Interviewer: The target, a putative bacterial acetyltransferase, is: MDIRDATAADIDGILAIYNDAVAHTTAIWNETLVDRDNRLAWLTARTEAGYPVLVAVDSAGAVLGYASFGDWRAFDGYRHTVEHSVYVRADARGGGIGRALMEALIARARALGKHVMVAGIDAENAASLKLHAALGFKAVGHLPEVGVKFGRWLDLAFLQLILDPPGTPAR

The starting nanobody, numbered sequentially along its chain, is: QVQLVESGGGLVQPGGSLRLSCAASRSIPDFYRMGWYRQAPGKERESVASHYSNGYIYYADSVKGRFTISRDNAKNTVYLQMNSLKPEDTAVYYCTTFDNNQQPISWGQGTQVTVSS

The predicted pose of the binder on its target:
């Protein structure tokens, strides 16, 4: 298993993982599937903004998972904070791929000089909560019933990692 | 869902100019990134120009100095002024919008630009 920056050649694998998450999980609180052009535009927009999209690939080049981050919020005061997500192919979960992706992604956030990483996670997603806790993220918020999927209310948990030592913000 | 409609494409000689317009069916929040992408035959779609919410403007190296993106939020419209056109600029041009997390929100069906003698 190798972790590297995604290219357009990885889009079909990313698309499959994204759409499976939309159709079958609460990782994405939307029920509308997307096409290849959607994920290619997303990859291009992340790369143009200077943000990584990392893939975990097997020896045959098949995408086992991916992770990325983007801006937390639009106003310039948030420029040191990113929001991330990590996805592992359903048949590849439990083998440490999510951890390896997140460790690489955290390293990239530090290299870009980011101060905070945030994740919004379904409060019932025990596996994701456990993974983030193991990486040093702290639960910092709980928003009951702010989402809906599959006909039921969903609670949102916010998890946070502060990446650099305390100090005065960079410009 | 916001509908985006591109217009202004056509056939033009090398060195000529075109102005593309992209009209949105409803108001687009100021904090959305808006941009133009293009796809030439046999190539992947590429970013041409983007207007970021903070006022930053991106141009691909191949178009810098020749193309100008502008945004009129009152008219829900983005423009691409294309000057000094080259055969290499021949492509279908797509208008797109993205949220602050780089998720694509909408894009149109595209408008053809052909630069040939």
């Amino acid at each position: 298993m190798d972790i590297r920056d995604a290219t357009a050649a990885d889009i079909d694998g990313i698309l499959a993982i994204y759409n499976d998450a939309v159709a079958h999980t609460t990782a994405i609180w939307n029920e509308t599937l997307v096409d290849r052009d959607n994920r290619l535009a997303w990859l291009t927009a992340r790369t143009e903004a200077g943000y990584p999209v990392l893939v975990a690939v097997d020896s045959a080049g098949a995408v086992l998972g991916y992770a990325s981050f983007g801006d937390w919020r639009a106003f310039d005061g948030y420029r040191h904070t990113v929001e991330h997500s990590v996805y592992v192919r359903a048949d590849a979960r439990g083998g440490g791929i999510g951890r390896a992706l997140m460790e690489a992604l955290i390293a990239r956030a530090r290299a870009l000089g980011k101060h905070v990483m945030v994740a919004g996670i379904d409060a019932e997603n025990a596996a994701s909560l456990k993974l983030h806790a193991a990486l040093g993220f702290k639960a910092v918020g709980h928003l009951p019933e702010v989402g809906v999927k599959f006909g039921r209310w969903l609670d949102l948990a916010f998890l946070q990692l502060i990446l650099d030592p305390p100090g005065t913000p960079a410009r | 869902q916001v509908q985006l409609v591109e217009s202004g494409g056509g056939l033009v000689q090398p060195g000529g100019s075109l102005r593309l317009s992209c009209a949105a069916s409803r108001s687009i929040p100021d904090f959305y990134r808006m941009g133009w992408y293009r796809q030439a035959p046999g190539k992947e779609r590429e970013s041409v120009a983007s207007h970021y919410s903070n006022g930053y403007i991106y141009y691909a190296d191949s178009v810098k100095g020749r193309f100008t993106i502008s945004r009129d939020n009152a008219k829900n419209t983005v423009y691409l002024q294309m000057n000094s056109l080259k055969p290499e600029d021949t492509a279908v041009y797509y208008c797109t919008t993205f949220d602050n997390n780089q998720q694509p929100i909408s894009w149109g069906q595209g408008t053809q630009v052909t630069v040939s003698s």

Where do they meet?

Designer: Mainly along the target's helix from R36 to A49, with CDR3 reaching toward target D71, R73 and A74. Structures and outcomes here are model predictions, so experiments might show something different.

Interviewer: Take R33S+Y58R+P104E. Binder R33 in CDR1 contacts target A45 and E48, Y58 in CDR2 rests against E48, and P104 in CDR3 against N38, A41 and W42.

Designer: This is expected to be a far weaker binder than the start, our reference. No reliable pose emerges, and the three effects can't be separated.

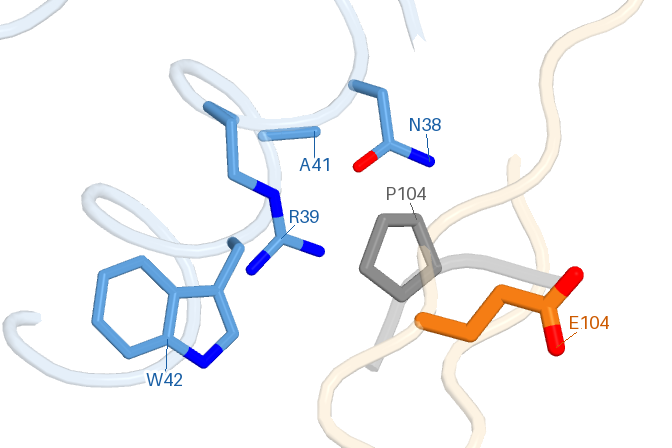
Binder P104E, overlaid on the earlier pose, near target N38, R39, A41 and W42 (old side chain gray, new orange, target blue). Throughout, dashed lines are the polar contacts of just the one model drawn; the text goes by what most predictions agree on, which may be fewer bonds.

Interviewer: And Y58R alone, replacing that ring against target E48?

Designer: It is computed to be highly unfavorable, again without a dependable pose. Arginine could pair with glutamate, but this spot seems to need the ring's flat surface.

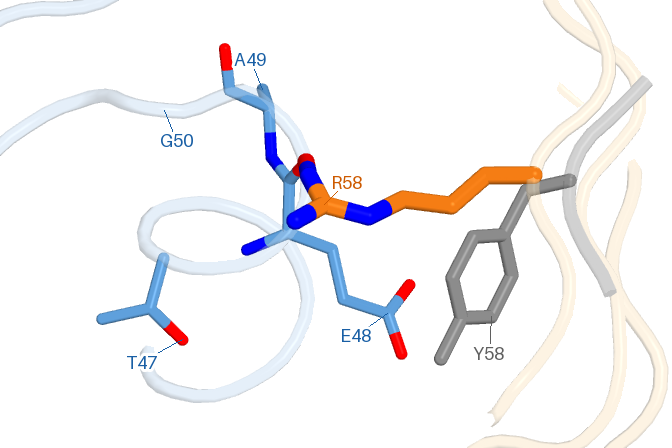
Binder Y58R beside target T47, E48, A49 and G50.

Interviewer: What about Y32R+Q102L? Binder Y32 has no stable contact, while Q102 touches target A45, R46 and Y51 and hydrogen-bonds to R46.

Designer: The pair is expected to enhance affinity and becomes the reference. R32 forms a salt bridge with target D71, and L102 lies against A45 and R46. The new charge pair, the nonpolar packing or both may outweigh the lost hydrogen bond.

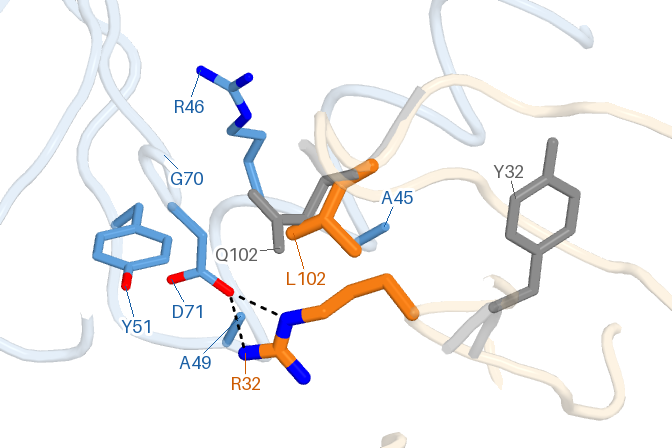
Binder Y32R and Q102L with target A45, R46, Y51 and D71.

Interviewer: Consider Y52S+Y56M+N100T. In CDR2, Y52 hydrogen-bonds to target E48 and the A45 backbone and covers E48 and A49; Y56 bonds to the E48 backbone. N100 contacts target R73 and A74.

Designer: That is expected to be a weaker binder. S52 and M56 lose hold of the target, T100 touches only A74, and binder R32 loses its salt bridge. Removing both tyrosines plausibly loosens the grip around E48.

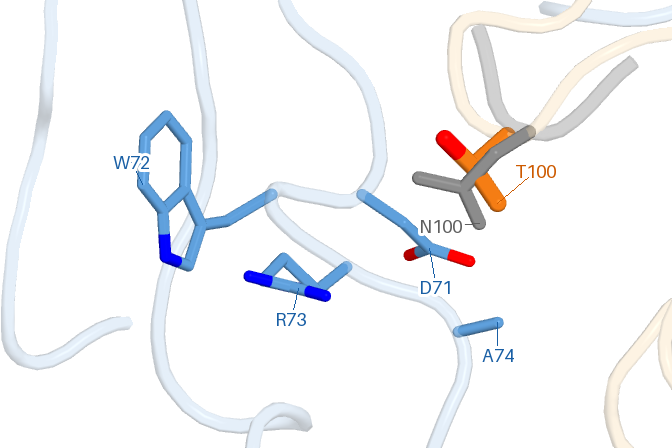
Binder N100T near target D71, W72, R73 and A74.

Interviewer: And Q103E, where the binder's glutamine hydrogen-bonds to target R39?

Designer: This swap is computed to be favorable and joins the reference. E103 makes a salt bridge with R39, and both packs against and hydrogen-bonds to target W42. Glutamate keeps glutamine's reach and adds a complementary charge, which likely explains the gain.

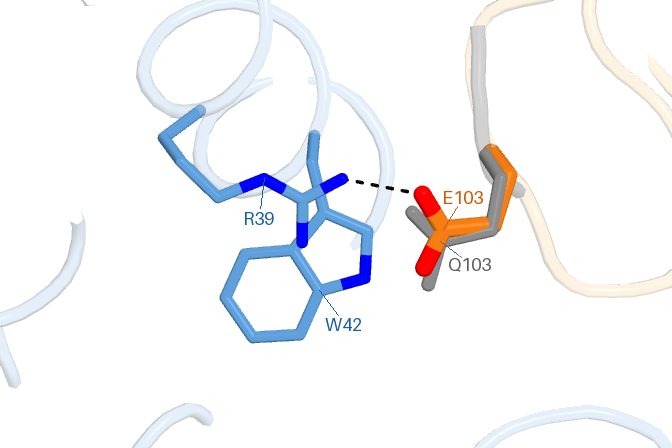
Binder Q103E with target R39 and W42.

Interviewer: How does P29S+N100I+N101H fare? Binder P29 makes no lasting contact, N100 lies against target R73 and A74, and N101's backbone bonds to target R46.

Designer: It is expected to be a stronger binder, so all three carry forward. I100 adds target D71 to its contacts, H101 keeps the backbone bond, and S29 stays uninvolved. Isoleucine's broader nonpolar surface may help, but its share isn't isolated.

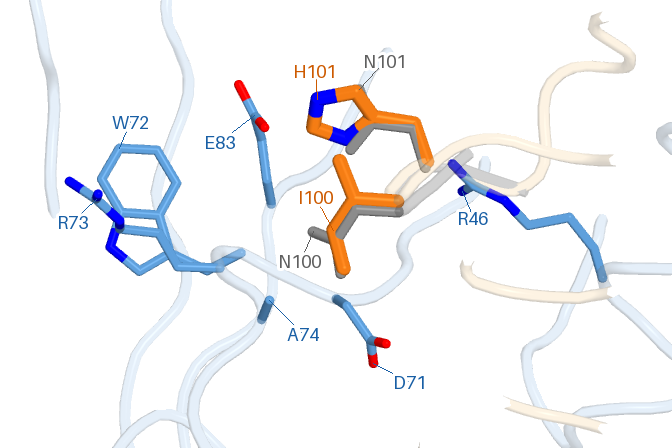
Binder N100I and N101H near target R46, D71, R73, A74 and E83.

Interviewer: Then R33A? The binder's arginine leans on target A45 and forms a salt bridge with E48.

Designer: The swap is expected to enhance affinity, and the reference takes it. A33 has no steady contact, but binder L102 gains packing on target R46, and P104 on A41 and W42. Perhaps removing a long side chain lets CDR3 settle against the helix.

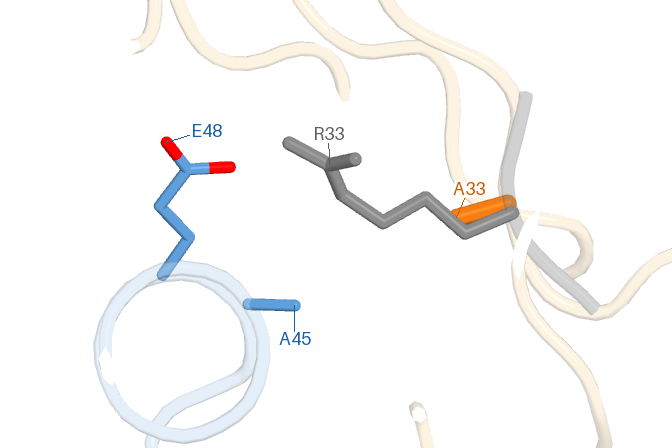
Binder R33A with target A45 and E48.

Interviewer: What of H101K+L102T? Binder H101's backbone bonds to target R46, and L102 sits against A45 and R46.

Designer: Together they are computed to be very unfavorable. Yet K101 keeps that bond, adds a salt bridge to target E83 and bonds to the D71 and W72 backbones. T102 still touches A45 and trades packing on R46 for a hydrogen bond. These contacts don't explain the loss, though stripping water from polar groups can cost more than new bonds repay.

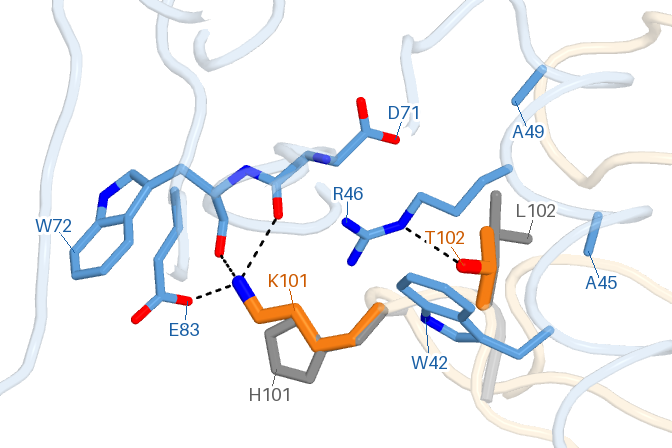
Binder H101K and L102T among target A45, R46, D71, W72 and E83.

Interviewer: Take Y56H+P104V. Binder Y56 now only grazes target E48, while P104 nestles against N38, A41 and W42.

Designer: Affinity is expected to stay about the same, so the reference stands. H56 bonds to the E48 backbone, while V104 just brushes N38 and A41. A gain may offset a loss, or neither position may matter much.

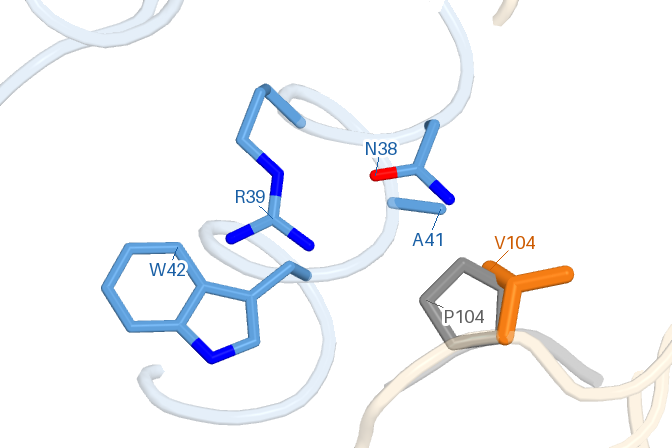
Binder P104V beside target N38, R39, A41 and W42.

Interviewer: And L102F, replacing the binder's leucine against target A45 and R46?

Designer: It is expected to reduce affinity. F102 keeps both contacts and also reaches target A49 and Y51, so lost contact isn't the explanation. The rigid ring may fit less comfortably than leucine.

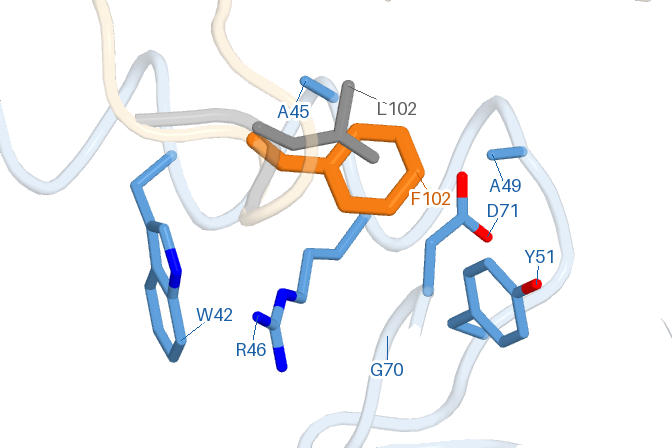
Binder L102F near target A45, R46, A49 and Y51.

Interviewer: Consider Y52L+I100D+H101Y. Binder Y52 holds target A45, E48 and A49, I100 lies along D71, R73 and A74, and H101 bonds to R46.

Designer: This is expected to be a much weaker binder, with no trustworthy pose. Leucine can't make tyrosine's side-chain hydrogen bonds, and aspartate might repel target D71, but the individual effects are unresolved.

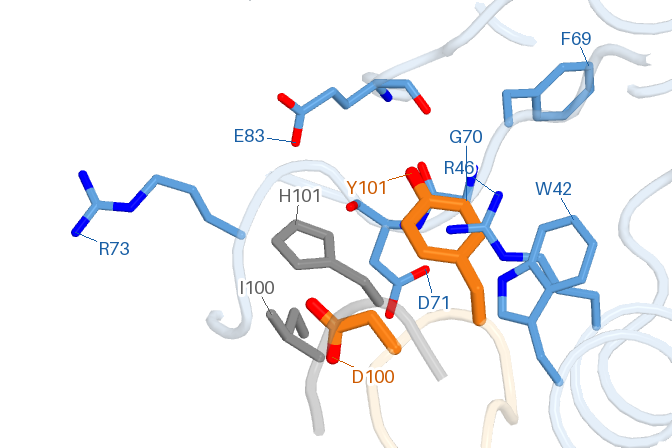
Binder I100D and H101Y, overlaid on the earlier pose, near target R46, D71, R73 and E83.

Interviewer: What about R32N+Y52T+P104L? Binder R32 pairs with target D71, Y52 spans A45, E48 and A49, and P104 meets N38, A41 and W42.

Designer: The combination is computed to be strongly unfavorable. N32 hardly reaches D71, T52 has no stable contact, and L104 only skims N38. Three contact points fade together, and any could contribute.

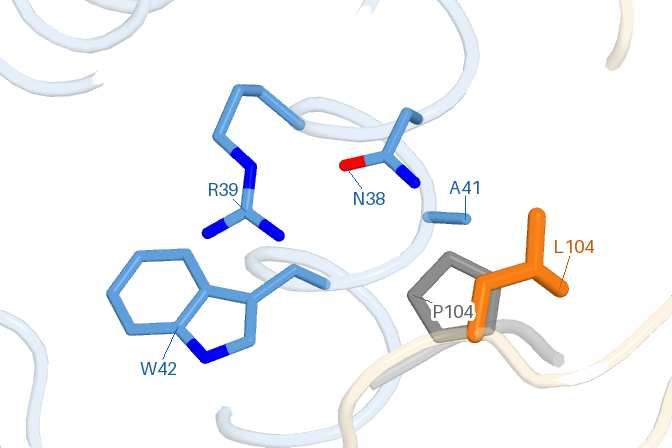
Binder P104L with target N38, R39, A41 and W42.

Interviewer: And Y52R+P104A, changing that same tyrosine by target E48 and proline by W42?

Designer: They are expected to reduce affinity sharply. R52 touches only target A49, forming no salt bridge with E48, and A104 scarcely meets N38. Since P104 loses similar contacts in the neutral step, I suspect Y52, although it is never swapped alone.

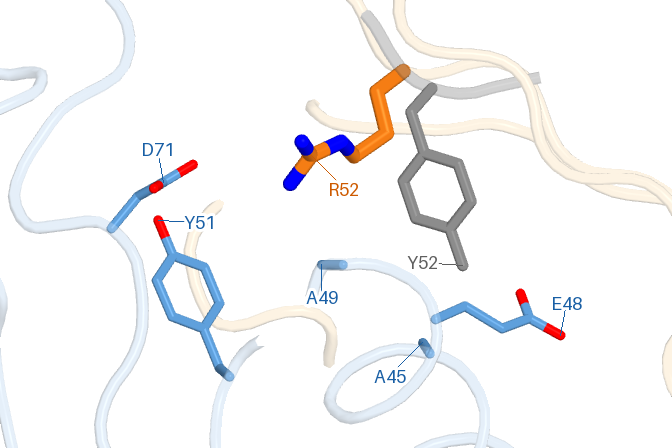
Binder Y52R near target A45, E48, A49 and Y51.

Interviewer: How about F98N+H101R? Binder F98 in CDR3 covers target A41 and A45, and H101 has its backbone bond to R46.

Designer: That step is computed to be highly unfavorable, and no credible pose appears. Asparagine is a poor partner for two methyl groups, though the arginine could also contribute.

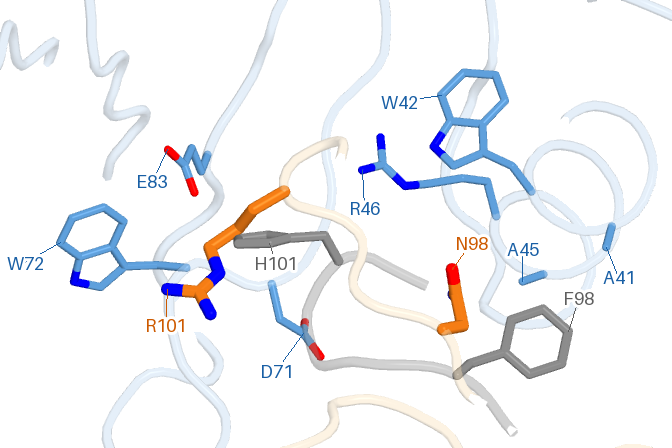
Binder F98N and H101R near target A41, A45, R46 and E83.

Interviewer: And F98S by itself, replacing the ring over those target alanines?

Designer: It is expected to be a far weaker binder. S98 makes no lasting contact, and binder E44 loses its packing on target L40. The alanines' small side chains leave a nonpolar patch that apparently needs a large hydrophobic cover.

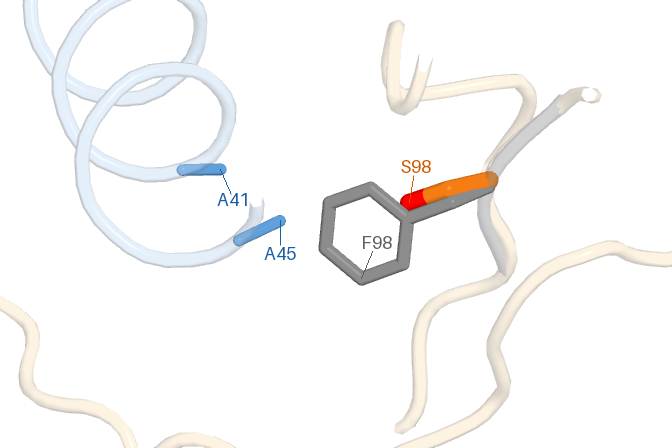
Binder F98S facing target A41 and A45.

Interviewer: What does Y58E do, where the binder's ring rests on target E48?

Designer: It is expected to reduce affinity greatly. E58 still touches E48, but binder Y37, E44 and Y52 lose packing on target T44, L40 and A49, respectively. Like charges may repel, but since arginine is also unfavorable here, losing the ring is the likelier shared cause.

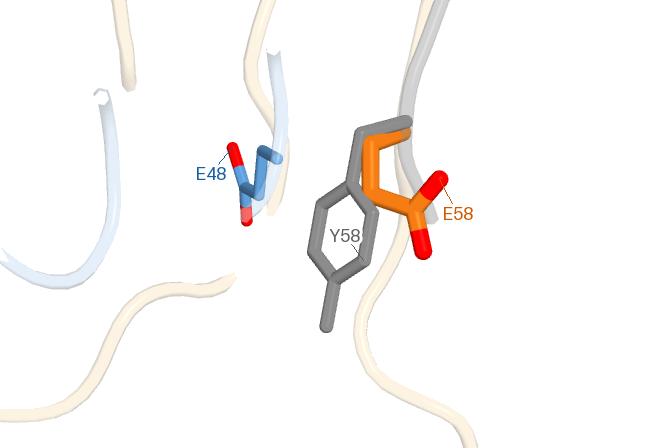
Binder Y58E beside target E48.

Interviewer: Which design comes out best overall?

Designer: The one carrying P29S+Y32R+R33A+N100I+N101H+Q102L+Q103E, which is expected to be a far stronger binder than the start: QVQLVESGGGLVQPGGSLRLSCAASRSISDFRAMGWYRQAPGKERESVASHYSNGYIYYADSVKGRFTISRDNAKNTVYLQMNSLKPEDTAVYYCTTFDIHLEPISWGQGTQVTVSS

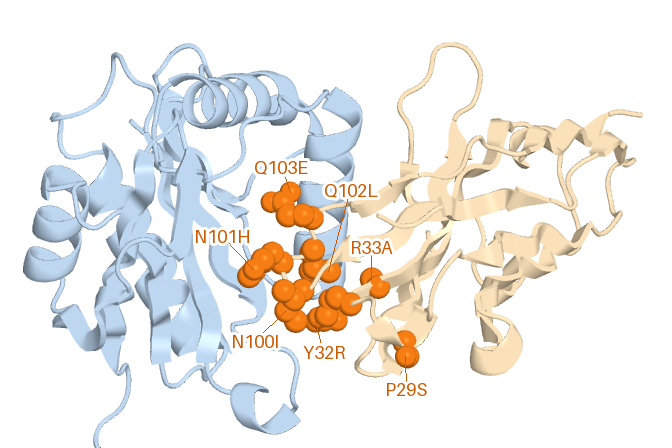
The whole final complex, target pale blue and binder pale orange, with changed side chains as orange spheres.

Interviewer: So what does this target want from a binder?

Designer: The predictions favor aromatic rings against its helix: binder F98 over target A41 and A45, and Y58 and probably Y52 around target E48, which binder S47 and S50 also hydrogen-bond. They favor an acid at binder 103 for target R39 and a small side chain at binder 33. Arginine at binder 32 for target D71, isoleucine at 100 and leucine at 102 also look suitable, though each arrives with other swaps. Binder framework residues E44 and R45 pair with target R36 and D37, but go untested.

The predictions argue against either charge at binder 58, small polar residues at 98, phenylalanine at 102 and, less certainly, replacing Y52 or putting a long basic side chain at 101. Extra contacts alone don't make a design more favorable in these models.